The target is a beta-lactamase hydrolase domain-containing protein from Microbulbifer.

Target sequence: MVANYNRLRPQLATGGSIDLDKVSALKQKGFRTIVDLRTPEEGTAEEKAVVEAAGMRYINLPVSAGAPSDALIAELGEILADTSGAPVLLHCASGNRVGAVWAIYRVRKGAPLETALEEGRAAGMRSAREAQVRELLGTAD

Starting minibinder sequence: SIDERIRSIYKQLVRIYKRASSSSLSSSQYRQMIIKLEDLIDRVEHLQNRLKDSDSPEAEGARRILKKLKRKPEKLKRKVSRRRRAQ

All structures and binding outcomes described here are computed predictions, not measurements.

## Mutant 1

I35W/K36M is predicted to bind far worse than the reference, the best design so far, which here is the starting sequence. In the binder's second helix, I35 sits against target A65, A128, R129 and Q132, and K36 also rests on A65. The mutant has no reliable binding mode. Tryptophan may be too bulky for the isoleucine's site, although K36M could contribute.

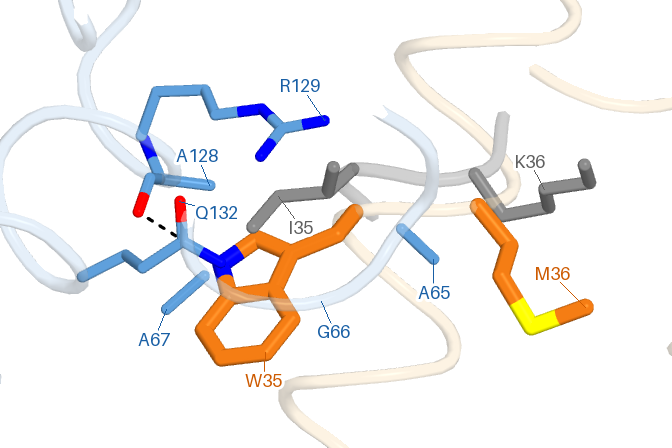
I35W/K36M near target A65, A128, R129 and Q132, with old side chains in gray, new ones in orange and target residues in blue. The close-ups each come from a single predicted structure, whose polar contacts are dashed; the discussion ignores those that don't recur across predictions.

## Mutant 2

I35Q/E38R also gives a large predicted loss. Binder E38, on the same helix, hydrogen-bonds to target N96 and lies against R126. Arginine would bring a positive charge beside R126, while glutamine makes position 35 polar. Either could be unfavorable, but the mutant cannot be placed on the target with confidence.

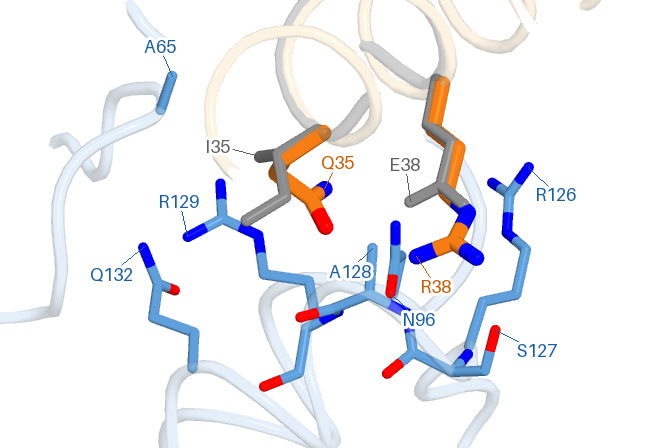
I35Q/E38R, overlaid on the earlier design's pose, near target A65, N96, R126 and A128.

## Mutant 3

E38M/D42V ranks far lower than the reference. Binder D42, a turn beyond E38, hydrogen-bonds to target S94 and forms a salt bridge with R126. Both acids give way to nonpolar side chains, which plausibly suit this polar, basic patch poorly. No dependable complex emerges.

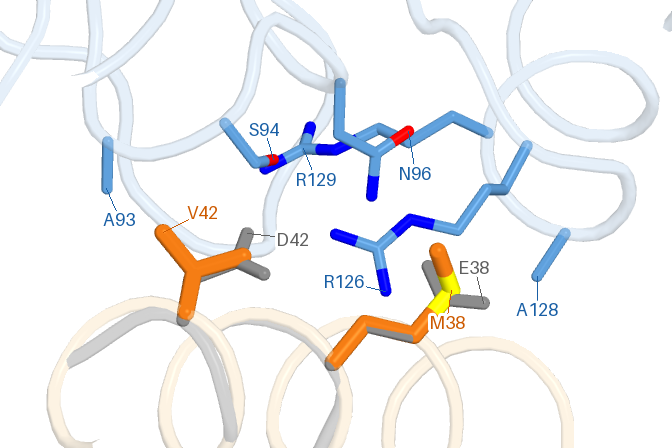
E38M/D42V, overlaid on the earlier design's pose, near target S94, N96 and R126.

## Mutant 4

K11D/R31L leaves predicted binding about the same. Binder position 11, in the first helix, makes no lasting target contact with either side chain. In the second helix, L31 keeps the arginine's packing against target A128, A131 and Q132 but gives up its salt bridge with E135. This suggests that the packing matters more than the charge. The reference is kept.

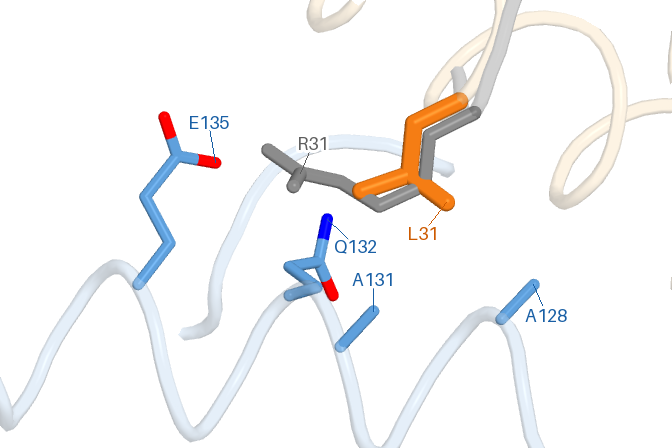
R31L beside target A128, A131, Q132 and E135.

## Mutant 5

For E38M/N49Q, the predicted effect is strongly negative. Binder N49, further along the second helix, has no regular contact with the target, and glutamine is a conservative replacement. Suspicion therefore falls on methionine, which cannot reproduce the hydrogen bond from E38 to target N96. The mutant's placement is too uncertain to confirm this.

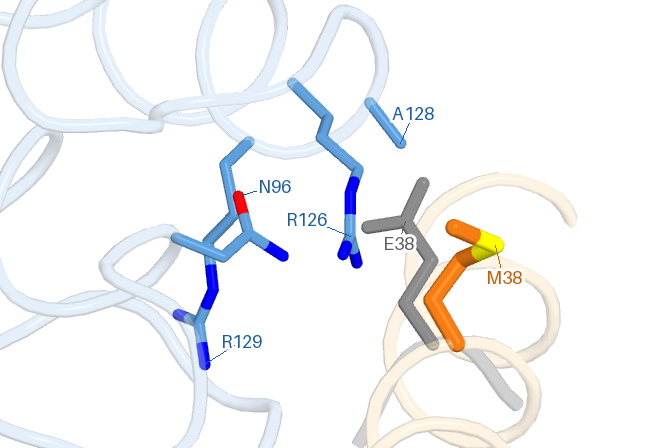
E38M near target N96, R126, A128 and R129.

## Mutant 6

Q32L/R43W is predicted to bind more tightly. Both positions are in the binder's second helix. Q32 only grazes target A65, G66 and Q132, whereas L32 settles against A65, a natural nonpolar partner. R43 lies against target E42, and the broad ring of W43 covers both E41 and E42.

Elsewhere, binder S8 and Q12 gain hydrogen bonds to target E41, and binder D39 gains a salt bridge with R97. The pair may seat the binder more closely, though their contributions cannot be separated. Both changes are carried into the new reference.

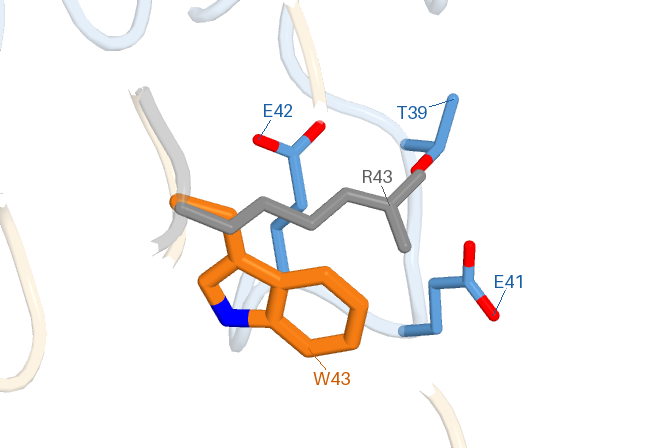
R43W beside target T39, E41 and E42.

## Mutant 7

S8D/I35W is predicted to bind far more weakly. Aspartate would put a negative charge where binder S8 hydrogen-bonds to target E41, and tryptophan may again crowd the site between target A65 and A128. No reliable binding mode is found, as in the earlier I35W mutant, but here too a second change could share the blame.

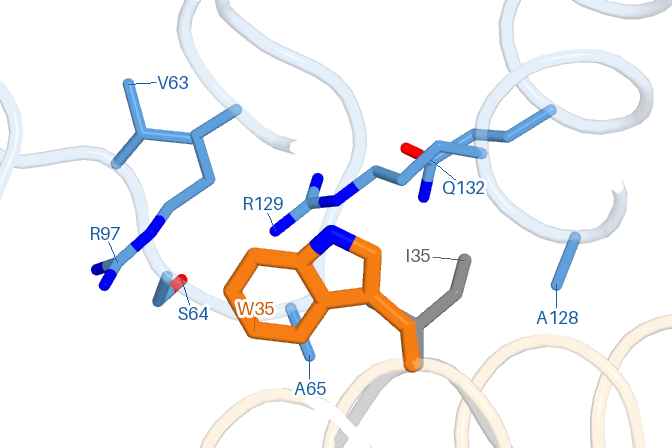
I35W, overlaid on the earlier design's pose, near target A65, A128, R129 and Q132.

## Mutant 8

S8N/H46R ranks lower. Binder N8 only brushes target E41, without the serine's hydrogen bond. In the binder's second helix, H46 touches and hydrogen-bonds to target S17, while R46 touches S17 and A93 but makes no such bond. The added reach apparently does not compensate for the lost polar contacts.

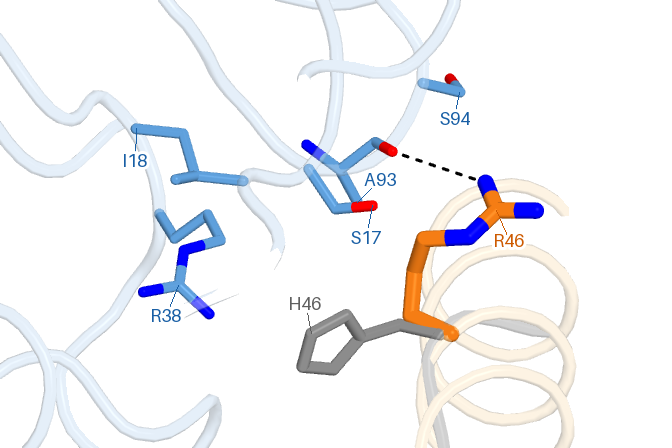
H46R near target S17, R38, A93 and S94.

## Mutant 9

R5K/D42T brings a large predicted loss. Binder R5, in the first helix, forms a salt bridge with target E46 that lysine does not maintain. T42 rests against target A93 and S94 but lacks the aspartate's hydrogen bond to S94 and salt bridge with R126. The links from binder S8 to target E41 and binder D39 to target R97 also disappear. As with D42V, removing this acid is a plausible cause, though R5K may add to it.

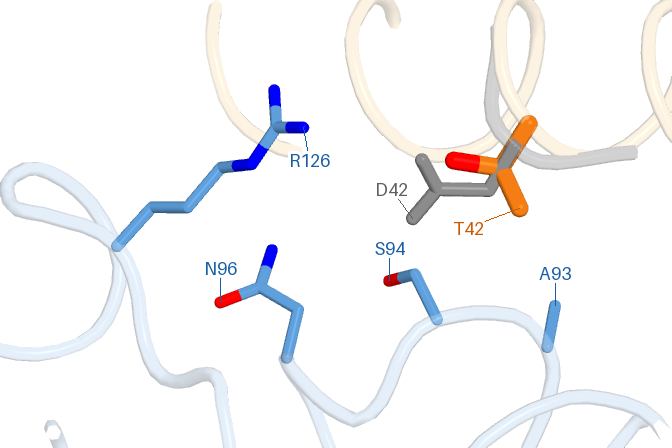
D42T beside target A93, S94, N96 and R126.

## Mutant 10

W43F/H46K is predicted to bind much worse. The smaller ring of binder F43 keeps contact with target E42 but not E41. Binder K46 leaves target S17 and hydrogen-bonds to the backbone of target E42, placing its charge near target R38. Reduced coverage and repulsion could both contribute.

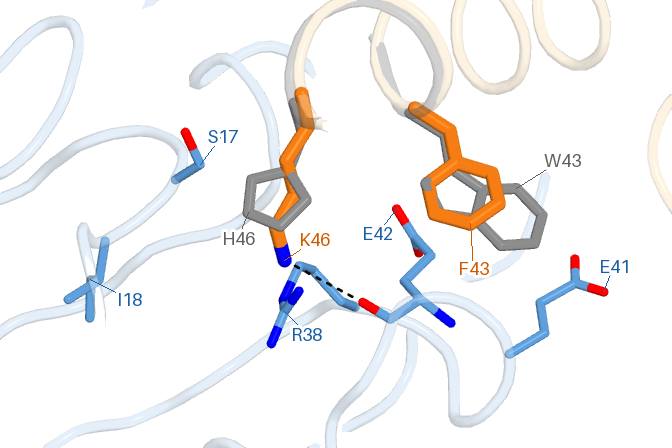
W43F/H46K near target S17, R38, E41 and E42.

## Mutant 11

The predicted effect of E38M/R50Q is negative. Binder M38 still lies against target R126 but loses the hydrogen bond to N96. Binder R50, late in the second helix, forms a salt bridge with target E46, whereas Q50 has no lasting contact. The bond from binder S8 to target E41 is also lost. Binder K77, in the third helix, is no longer close to the like charge of target R126, but any relief seems insufficient.

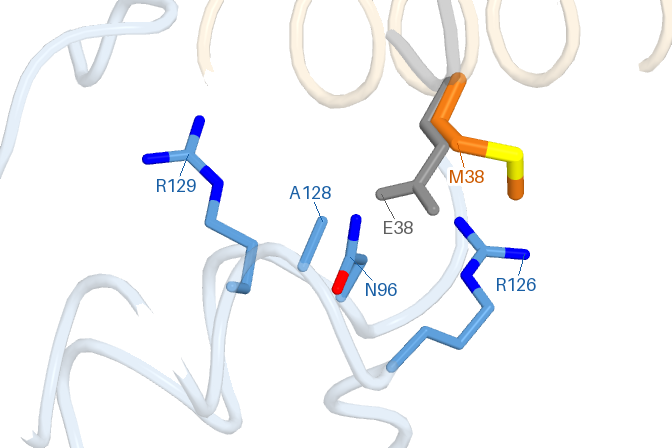
E38M with target N96, R126, A128 and R129.

## Mutant 12

R31H/R50I ranks much lower. Binder H31 touches target A128 and A131 and hydrogen-bonds to the A128 backbone, but loses Q132 and E135. I50 gives up the salt bridge with target E46. Binder I34 and E38 also lose their packing against target A128 and R126, respectively. Since R31L was tolerated without the E135 bridge, poorer packing or the change at position 50 is the likelier explanation.

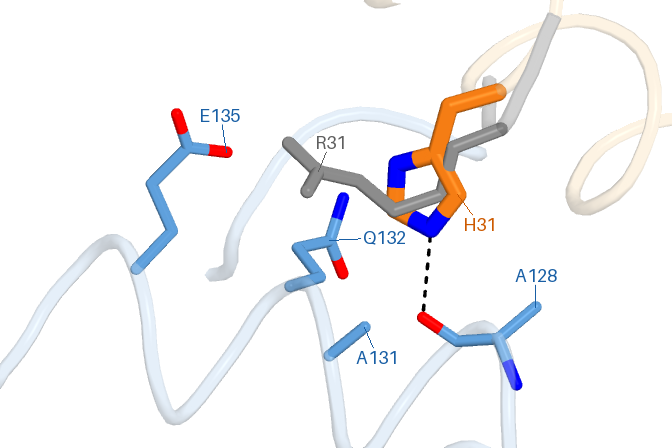
R31H near target A128, A131, Q132 and E135.

## Mutant 13

Q12R/S28N is predicted to bind about as well as the reference. Binder R12 turns the glutamine's hydrogen bond with target E41 into a salt bridge, while binder S8 loses its bond to that residue. Early in the second helix, N28 hydrogen-bonds to target E135, where serine had no regular contact. The gains and loss may offset each other, and neither change is retained.

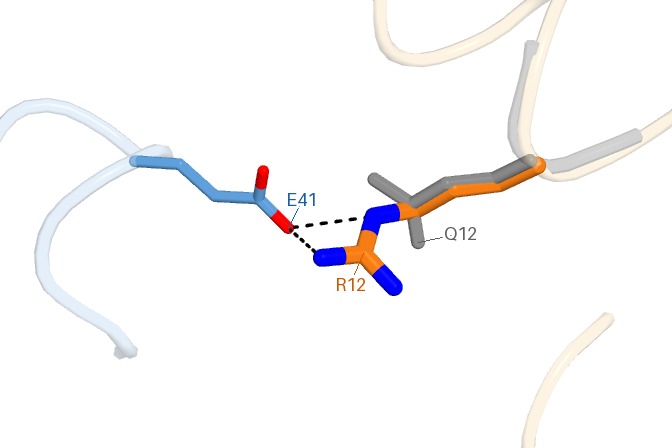
Q12R beside target E41.

## Mutant 14

E38R/R50K is predicted to bind more weakly. Binder R38 loses the hydrogen bond to target N96 and sets a positive charge against R126. Binder D39 and D42 lose their salt bridges with target R97 and R126, respectively, suggesting a wider disturbance of this patch. Binder K50 keeps its charge but scarcely reaches target E46, so charge alone seems insufficient to hold that bridge.

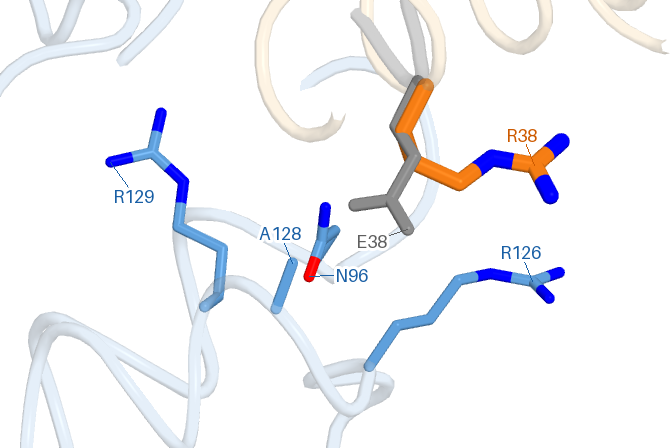
E38R near target N96, R126, A128 and R129.

## Mutant 15

For L32I/K36W, the predicted effect is neutral. Both binder positions rest against target A65 before and after the change, so they appear to accept different shapes, including a large ring at 36. Binder E38 gains a salt bridge with target R126, and binder K77 is no longer near that arginine, yet there is no clear benefit. The reference stays.

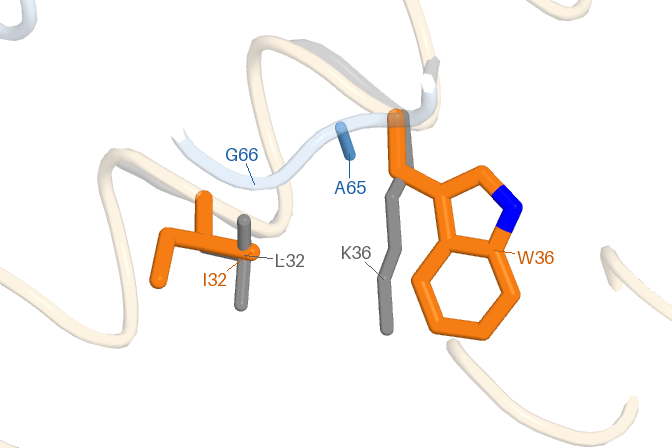
L32I/K36W beside target A65 and G66.

## Mutant 16

R31L/P73L gives a predicted gain. Binder L31 again packs against target A128, A131 and Q132 without the bridge to E135. Binder E38 stops packing against target R126, and the like-charge approach of binder K77 to R126 disappears.

Position 73, in the binder's third helix, has no steady target contact as proline or leucine. Replacing proline may regularize that helix, but the contacts alone do not explain the gain. R31L was neutral alongside K11D in an earlier background, so neither change can be credited alone. Both enter the reference.

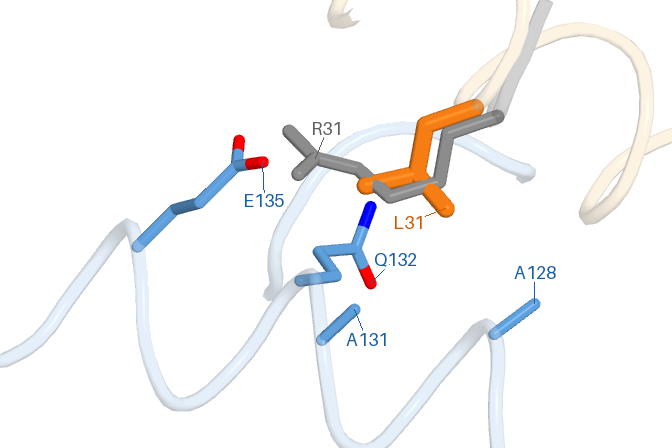
R31L against target A128, A131 and Q132, with E135 also drawn.

## Mutant 17

L31Y/E38T is predicted to bind worse. Binder Y31 keeps target A128 and A131 but, like the histidine tried there, loses Q132. The short T38 makes only glancing contact with target N96 and R126, without the glutamate's hydrogen bond. Binder L32 also loses contact with target A65. Either a poorly fitting ring or the missing acid could be responsible.

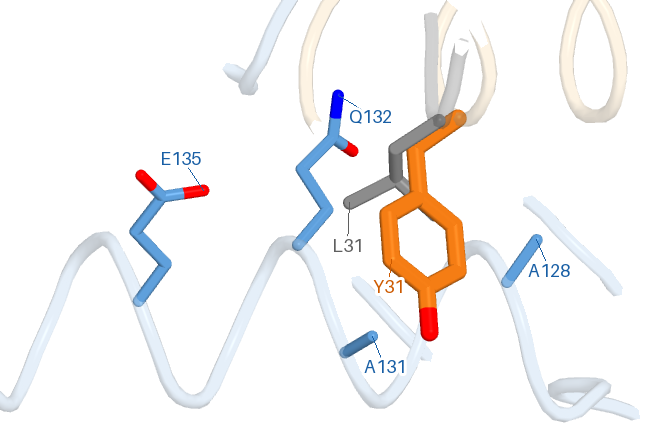
L31Y near target A128, A131, Q132 and E135.

## Mutant 18

S23G/E45N ranks level with the reference. Binder position 23 lies in a loop and position 45 in the second helix. Neither engages the target consistently before or after the change, which fits the lack of effect. Neither change is kept.

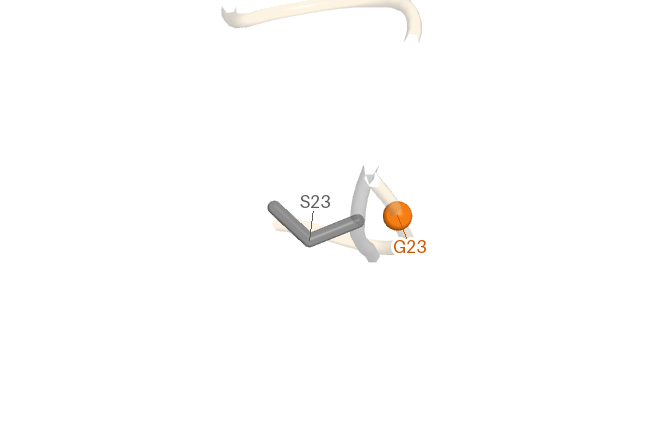
S23G, with no target residue near enough to be drawn.

## What the predictions favor

The best design carries R31L/Q32L/R43W/P73L. It is predicted to bind far better than the starting sequence, with a confidently modelled interface.

Final sequence: SIDERIRSIYKQLVRIYKRASSSSLSSSQYLLMIIKLEDLIDWVEHLQNRLKDSDSPEAEGARRILKKLKRKLEKLKRKVSRRRRAQ

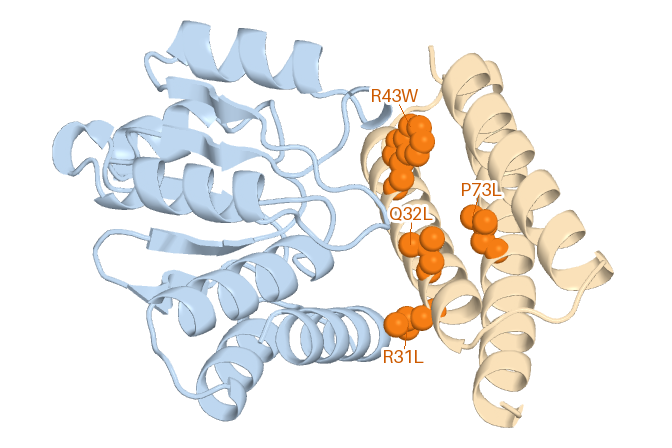
The whole final complex, with the target in pale blue, the binder in pale orange and side chains that differ from the start as orange spheres.

Because changes were tested in pairs, the preferences at single positions are inferences. The binder's second helix carries most of the interface. Against target A65, A128, A131 and Q132, the predictions favor medium-sized aliphatic side chains: L31, L32, I34 and I35. Position 32 also accepts isoleucine, and position 36 lysine or tryptophan.

The target's polar, basic patch favors acids, with binder E38 bonding to N96, D39 pairing with R97 and R129, and D42 engaging S94 and R126. Further along, the favored side chains are binder W43 over target E41 and E42, binder H46 at target S17, and binder R50 at target E46. From the flanking helices, binder S8 and Q12 hydrogen-bond to target E41, and binder R84 pairs with target E135. Leucine at binder position 73 may help indirectly.

The predictions argue against tryptophan or glutamine at binder position 35, histidine or tyrosine at 31, and a smaller ring at 43. They also disfavor removing the acids at 38 and 42, placing a positive charge at 38 or 46, and replacing R5, S8 or R50, since every mutant containing such a change ranks lower.